Q: What surface of GlcG protein does this antibody Fv cover? These are the starting sequences.

Target: MQTTLNLGEAEARLAIDACVHALKTRGKAGVVAVGDSHGELLALWRTDGCALPPIVIAQNKVYTAARVRGPSGDLGRAAQIDGSDVHYHGDARYVGWDGGAPVIYNGQCIGAVAVSGLSGVEDLEIAHIGITAILNSLDA

Binder: VH: EVQLQQSGAELVKPGASVKLSCTASGFTKPFRNMHWVKQRPEQGLEWIGRIFTLLDETKYDPKFQGKATITADTSSNTAYLQLSSLTSEDTAVYYCARLYGESYWGQGTTLTVSS VL: DIVLTQSQKFMSTSVGDRVSVTCKASQNVYFDLAWYQQKPGQSPKALIYSATQRASGVPDRFTGSGSGTDFTLTISNVQSEDLAEYFCQQDYSFPWTFGGGTKLEIK

Here is the predicted structure of the unmutated complex.
Amino acid sequence: MQTTLNLGEAEARLAIDACVHALKTRGKAGVVAVGDSHGELLALWRTDGCALPPIVIAQNKVYTAARVRGPSGDLGRAAQIDGSDVHYHGDARYVGWDGGAPVIYNGQCIGAVAVSGLSGVEDLEIAHIGITAILNSLDA
Amino acid sequence: EVQLQQSGAELVKPGASVKLSCTASGFTKPFRNMHWVKQRPEQGLEWIGRIFTLLDETKYDPKFQGKATITADTSSNTAYLQLSSLTSEDTAVYYCARLYGESYWGQGTTLTVSS
Amino acid sequence: DIVLTQSQKFMSTSVGDRVSVTCKASQNVYFDLAWYQQKPGQSPKALIYSATQRASGVPDRFTGSGSGTDFTLTISNVQSEDLAEYFCQQDYSFPWTFGGGTKLEIK
């Protein structure tokens, strides 16, 4: 028997609220996704004015970040270096774009947050704002 | 208001052990993590390790494995740092701290190891 | 272990000036970098976490910037009470590590 910590709906709400607030403050539109430690979806929020492709892409960034326990863009960079392809995992839910990152708490991946709809750098920055909101709540 | 209160200065002989304490008060919830940090004037800040009370897990910098033992008493909201086989290299100020996001540091405990 | 290098050990400035303290990580830590202020005889105090997020009660003249391996703490409109040592710290992976510090003197 194995016990692990995992994000719940309350933590997912905190991340969504923080990321959406950041998007609105910057005058941007996007999709925010939060997943558990397996990369399965806990929450998804699409702001008005966002294009459609980010809906699936944000979910795939969460899936990737949780499964590899690293930022989703690192998977793509590693594939580029090795001359390989992210889809060699045999799983269409993997993506190699920046914007998703794992929630690491005490050395353990307990979930992931991702943003899609902006540049990869800005997507990742906003995802980290959501991760910070979660981590602050866990140690209060 | 919120406070990490550390035990008082210690003067100990080489070869002895010492146990330093850190009590959290004024927080809305008991601590889940407590970190310990060593500071020597010319050597800066060194992370010793942390205790995670939810899983009763400790993590140490390899340099402090066998030297330091971090424990907690959740009923008193108190963390402890035990240092064994003391040498002059253990003379330092020791801080407890909560380091995620907003940080909170204790006032420090001066440990002097002298013959 | 991730080494954090603060190349400037001492800096001197005047009230009203703008000063920047730098920190370079030996590997990518993304946004997992904090900045601390330690005044003489006191415990460290958080200024910045997550590379850019100002801690509660910290004046807005303190700003953090950067990501990845290169980080900067900028103090605009320096005040006499800013006399302190400034440390960076990474919380990306254990063991957590600190920079060597930068002592700021106010003329």

A: It covers a helix near the target's C-terminus, the tail beyond it, and neighboring strands and loops. All structures and binding changes here are computed predictions, not observations. Binder residues are marked heavy or light, the rest belong to the target, and numbering runs sequentially along each chain. Each design builds on the template, the best one so far.

Q: What happens with heavy Leu55Lys/light Phe94Tyr?

A: Heavy Leu55 grazes Leu5, and light Phe94 rests against Asn106. The design is predicted to bind more tightly and becomes the template. Heavy Lys55 hydrogen-bonds to Gln108, while light Tyr94 only brushes Asn106 and Gly107. The new bond may help, but neither swap is tried alone.

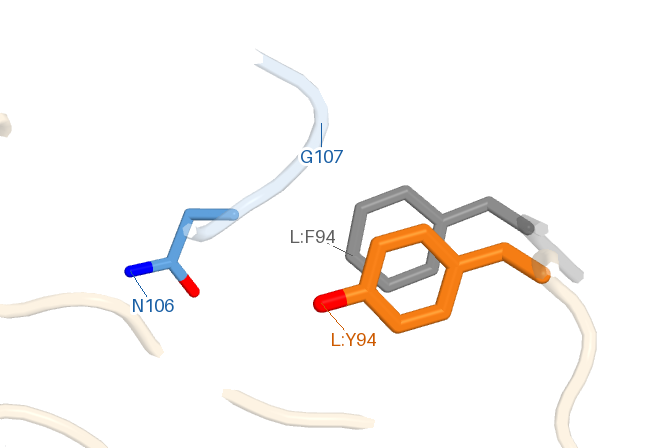
Light Phe94Tyr beside Asn106 and Gly107, with the old side chain gray, the new one orange and target residues blue. Each close-up shows one of several predicted models, with close polar atoms joined by dashes; the text follows the consensus of the predictions, so the two can differ.

Q: And light Phe31Val?

A: This CDR-L1 ring lies against Leu124, Glu125 and His128. With valine, the Fv is predicted to bind far more weakly, so the swap is dropped. No reliable pose emerges, but valine is probably too short to cover that stretch of helix.

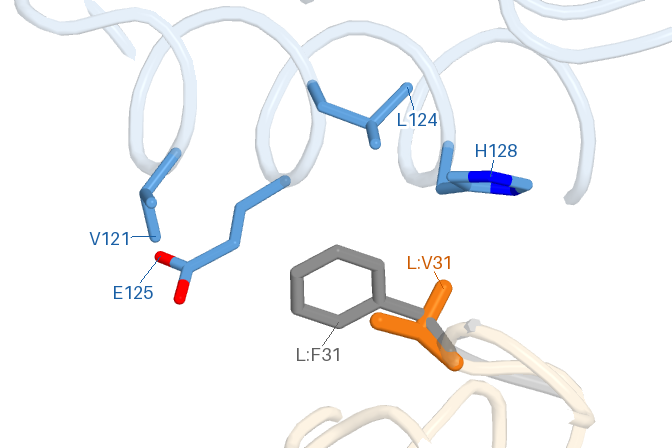
Light Phe31Val near Leu124, Glu125 and His128.

Q: What about heavy Phe52Leu/Tyr100Thr?

A: Heavy Phe52, in CDR-H2, contacts Tyr105 and Asn106, and heavy Tyr100, in CDR-H3, contacts Asp139. This pair is predicted to bind much more weakly, and the template stays. The new placement is uncertain; removing two rings may cost too much packing.

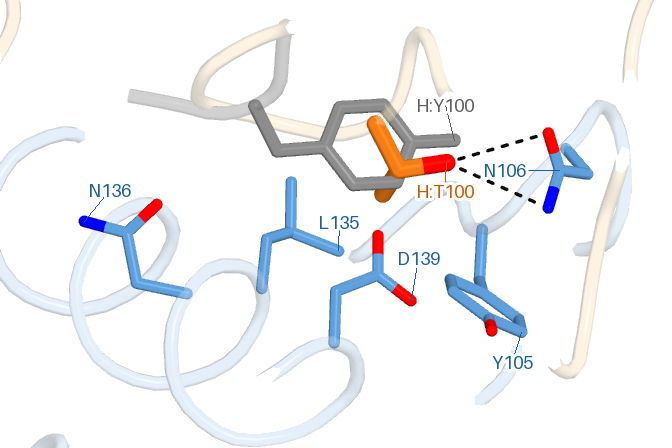
Heavy Tyr100Thr with Tyr105, Leu135 and Asp139.

Q: How does heavy Tyr100Ile fare?

A: It replaces the tyrosine lying against Asp139. Predicted to bind more tightly, it becomes the template. Isoleucine packs against Tyr105 and Leu135 as well as Asp139, suggesting that a compact hydrophobic group fits well here. Heavy Lys29 and heavy Glu102 gain hydrogen bonds to Ser137 and Asn136 respectively, though some packing on Leu138 and Ala140 is lost.

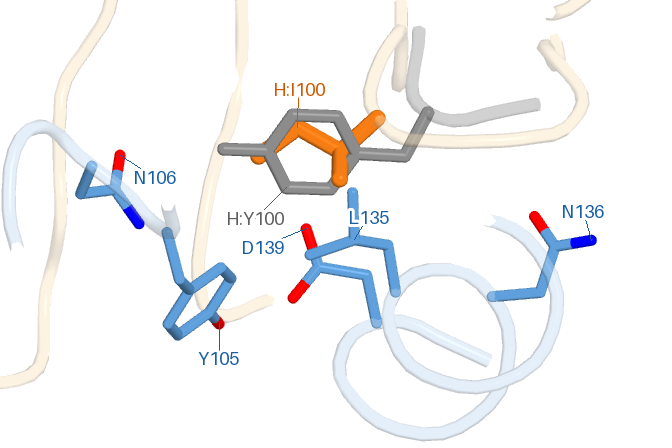
Heavy Tyr100Ile among Tyr105, Leu135 and Asp139.

Q: What of heavy Phe52Met/Glu102Arg?

A: Heavy Phe52 now touches Leu5, Tyr105 and Asn106, while the backbone of heavy Glu102 bonds to Asn136. The design is predicted to bind far more weakly and is set aside. Without a dependable pose, the lost ring and the reversed charge both remain possible causes.

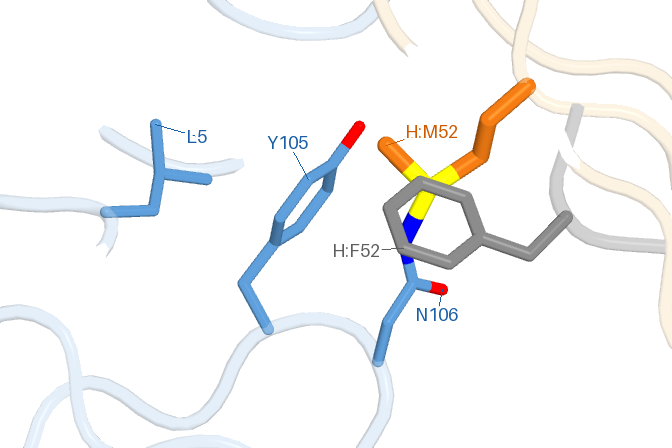
Heavy Phe52Met near Leu5, Tyr105 and Asn106.

Q: And light Thr52Arg?

A: This CDR-L2 threonine hardly reaches Glu125. Predicted binding is essentially unchanged, so the template keeps threonine. Arginine packs against Glu125 and forms a salt bridge, whose benefit may be offset by shedding water and restraining a flexible side chain.

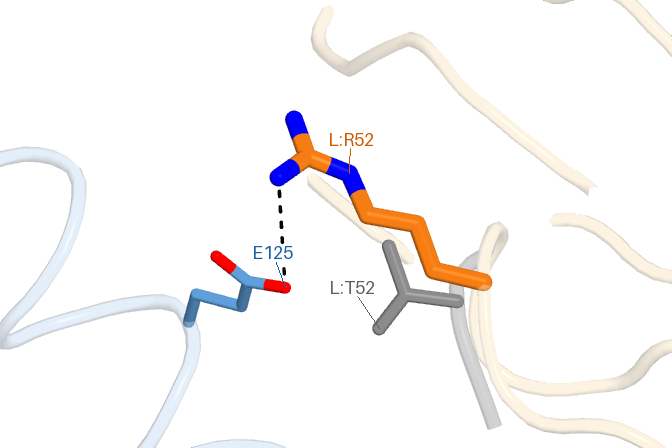
Light Thr52Arg beside Glu125.

Q: What does light Phe31Leu do?

A: It removes the ring spanning Leu124, Glu125 and His128. The Fv is predicted to bind more weakly, and phenylalanine stays. Leucine retains only the His128 contact, so hydrophobic character alone seems insufficient without the ring's breadth.

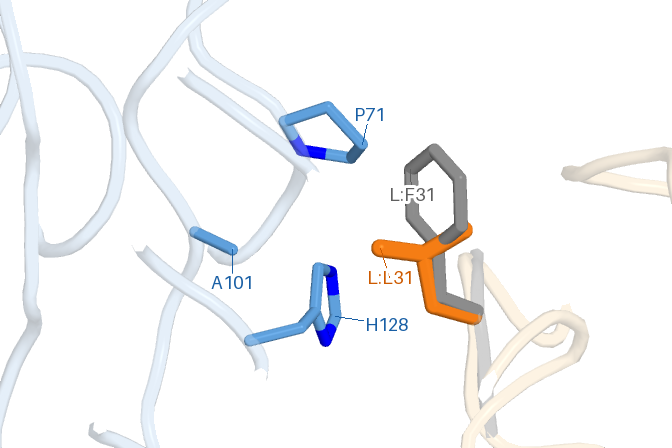
Light Phe31Leu with Pro71, Ala101 and His128.

Q: And light Phe31Glu?

A: The same ring on the helix gives way to an acid. This design is also predicted to bind more weakly and is discarded. Glutamate touches and hydrogen-bonds to His128, apparently too little to replace the packing on Leu124 and Glu125. Light Ser50 also loses its bond to Thr132.

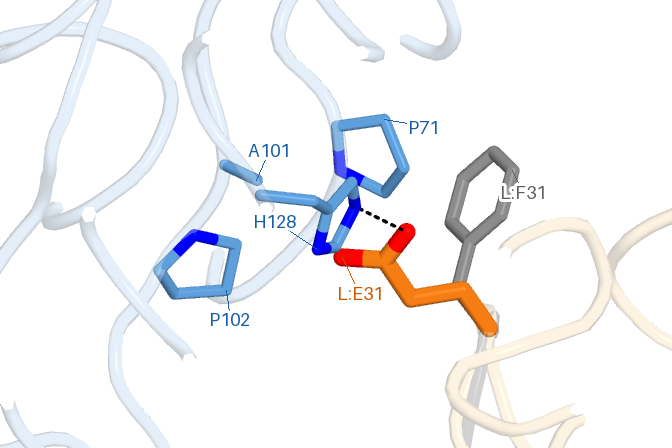
Light Phe31Glu near Pro71, Pro102 and His128.

Q: What comes of heavy Asn33His/Phe52Gln?

A: Heavy Asn33, in CDR-H1, hydrogen-bonds to Tyr105, Asn106 and Asp139, and heavy Phe52 covers Leu5, Tyr105 and Asn106. The template stands, as this design is predicted to bind much more weakly. Its contacts cannot be trusted, but it plausibly disturbs both bonding and packing around Tyr105.

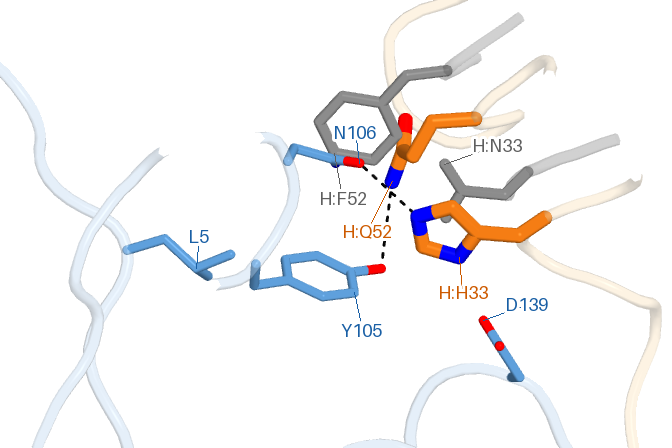
Heavy Asn33His/Phe52Gln with Leu5, Tyr105, Asn106 and Asp139.

Q: How about heavy Arg32Gln?

A: This CDR-H1 arginine hydrogen-bonds to the backbone of Leu138. With glutamine the design is predicted to bind more weakly, so arginine remains. Glutamine bonds to Tyr105 instead, and heavy Ile100 loses its Asp139 contact. Other contacts form without making up the difference, perhaps because arginine's reach helps hold the helix end.

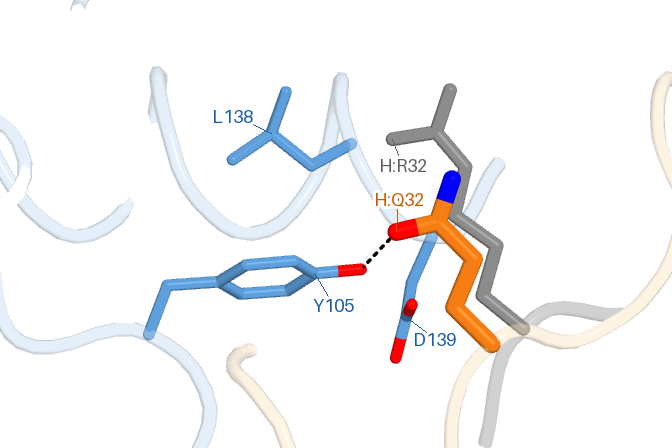
Heavy Arg32Gln near Tyr105, Leu138 and Asp139.

Q: What happens with light Asn28Lys/Tyr30Leu/Gln53Phe?

A: In CDR-L1, light Asn28 has no lasting contact, while light Tyr30 touches Pro71 and Asp74, hydrogen-bonding to the latter. Light Gln53, in CDR-L2, meets Ile129. The combination is predicted to bind more tightly and becomes the template.

Light Lys28 now forms a salt bridge with Asp74, light Leu30 nestles against Pro71 and Pro102, and light Phe53 spreads over His128, Ile129 and Thr132. Light Tyr49 and light Ser50 gain helix contacts, while the heavy chain loses some elsewhere, including the bond from heavy Arg50 to Asn106. Charge pairing and broader packing probably help, though no single swap can be credited.

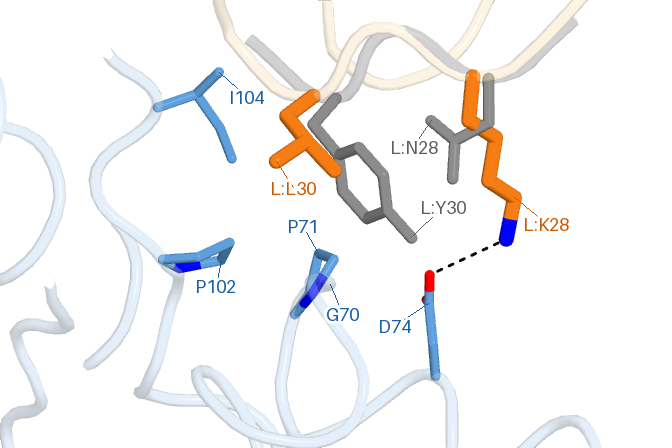
Light Asn28Lys/Tyr30Leu with Pro71, Asp74 and Pro102.

Q: And heavy Arg50Asn?

A: By now this CDR-H2 arginine only skims Asn106. The design is predicted to bind more tightly, and the swap joins the template. Asparagine likewise just skims Asn106, so the contacts do not explain the gain.

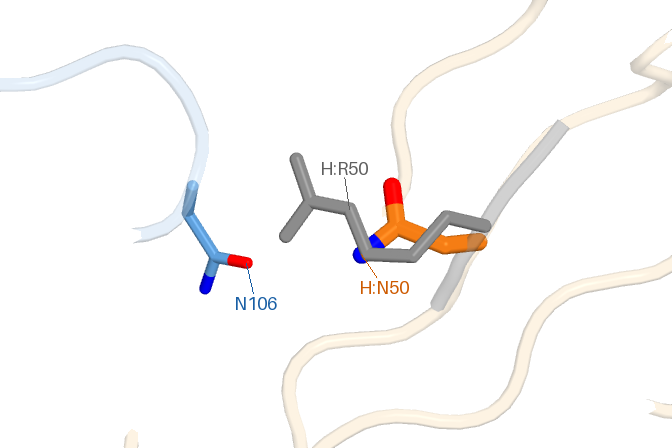
Heavy Arg50Asn beside Asn106.

Q: What about light Phe31Ile?

A: In this template the ring sits on Leu124 and His128. With isoleucine, the Fv is predicted to bind far more weakly, and the swap is rejected. There is no trustworthy pose. Isoleucine and valine both branch next to the backbone, which may fit here especially poorly.

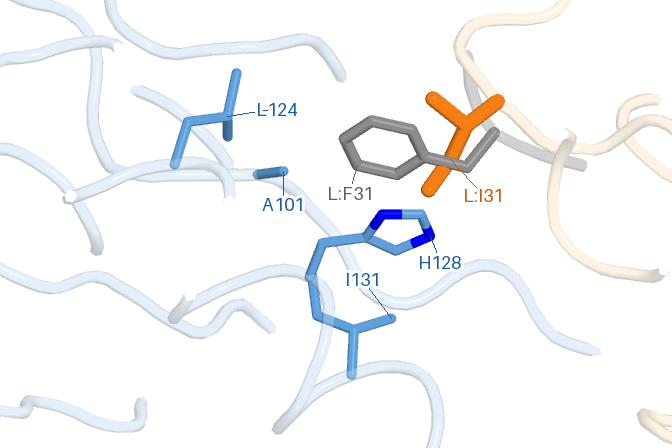
Light Phe31Ile near Leu124, His128 and Ile131.

Q: How does light Tyr92Asp fare?

A: This CDR-L3 tyrosine packs against Arg69 and Ile104 and hydrogen-bonds with Arg69. The design is predicted to bind more weakly, leaving the template unchanged. Aspartate forms a salt bridge with Arg69 and keeps its own backbone bond, but the lost ring packing seems to matter more. Light Leu30 also leaves Pro102, and light Lys28 nears the similarly charged Arg77.

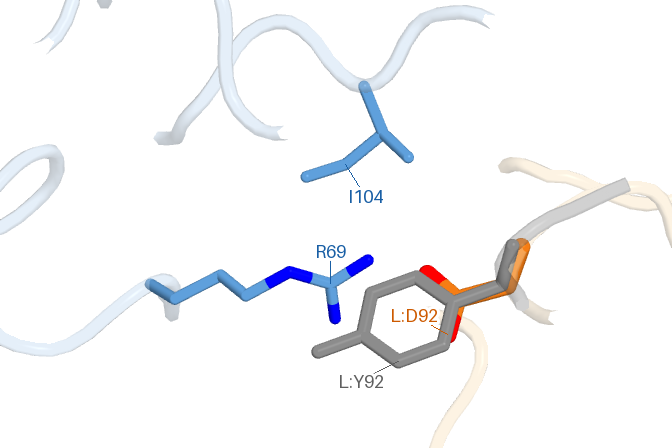
Light Tyr92Asp with Arg69 and Ile104.

Q: And heavy Phe31Gln/Ile100Lys?

A: Heavy Phe31, in CDR-H1, makes no consistent contact, whereas heavy Ile100 rests on Tyr105 and Asp139. Predicted to bind much more weakly, the pair is not kept. Heavy Gln31 bonds to the Asp139 backbone, but heavy Lys100 merely grazes Leu135, and heavy Asn33 loses its bonds to Tyr105 and Asn106 despite gains in CDR-H2. A charge in a hydrophobic spot is a plausible cause, though the swaps are not separated.

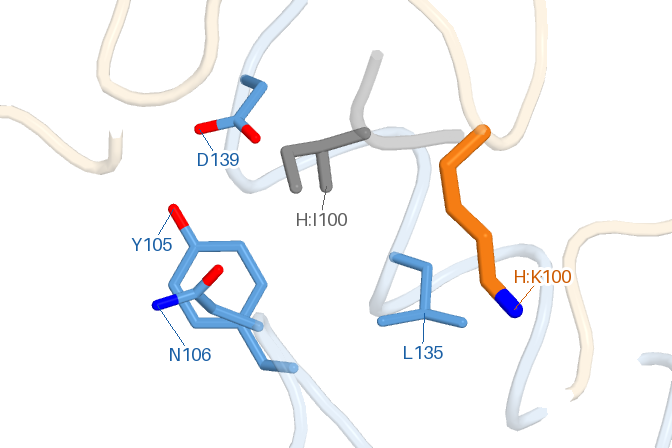
Heavy Ile100Lys among Tyr105, Leu135 and Asp139.

Q: Which design is best overall?

A: The one carrying heavy Arg50Asn/Leu55Lys/Tyr100Ile and light Asn28Lys/Tyr30Leu/Gln53Phe/Phe94Tyr, which is predicted to bind far more tightly than the start.

Its sequence: VH: EVQLQQSGAELVKPGASVKLSCTASGFTKPFRNMHWVKQRPEQGLEWIGNIFTLKDETKYDPKFQGKATITADTSSNTAYLQLSSLTSEDTAVYYCARLIGESYWGQGTTLTVSS VL: DIVLTQSQKFMSTSVGDRVSVTCKASQKVLFDLAWYQQKPGQSPKALIYSATFRASGVPDRFTGSGSGTDFTLTISNVQSEDLAEYFCQQDYSYPWTFGGGTKLEIK

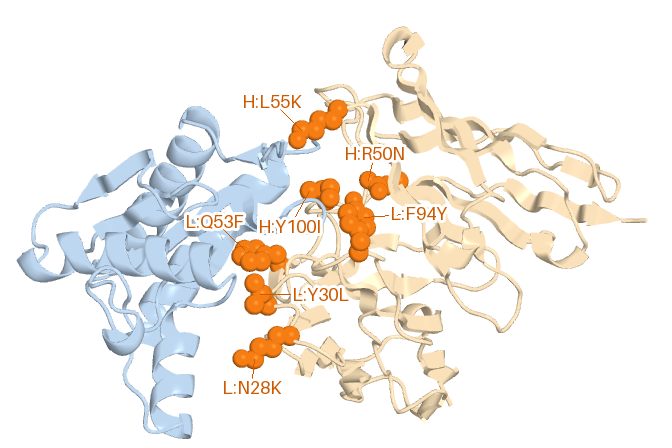
The final complex, with the target pale blue, the binder pale orange and the changed side chains as orange spheres.

Q: What does this target want from a binder?

A: The predictions favor aromatic rings at light 31, against Leu124 and His128, and at light 92, against Arg69 and Ile104. They also favor compact, hydrophobic isoleucine at heavy 100, arginine at heavy 32 to reach the Leu138 backbone, and asparagine over arginine at heavy 50.

With evidence only from combined swaps, they support keeping heavy Asn33 and heavy Phe52 around Tyr105, and placing lysine at light 28 near Asp74, leucine at light 30 against the prolines, and phenylalanine at light 53 along the helix.

They disfavor smaller side chains at light 31, especially valine and isoleucine, and possibly polar or charged ones at heavy 100. A new salt bridge or hydrogen bond does not by itself improve predicted binding, particularly when it replaces a well-packed ring.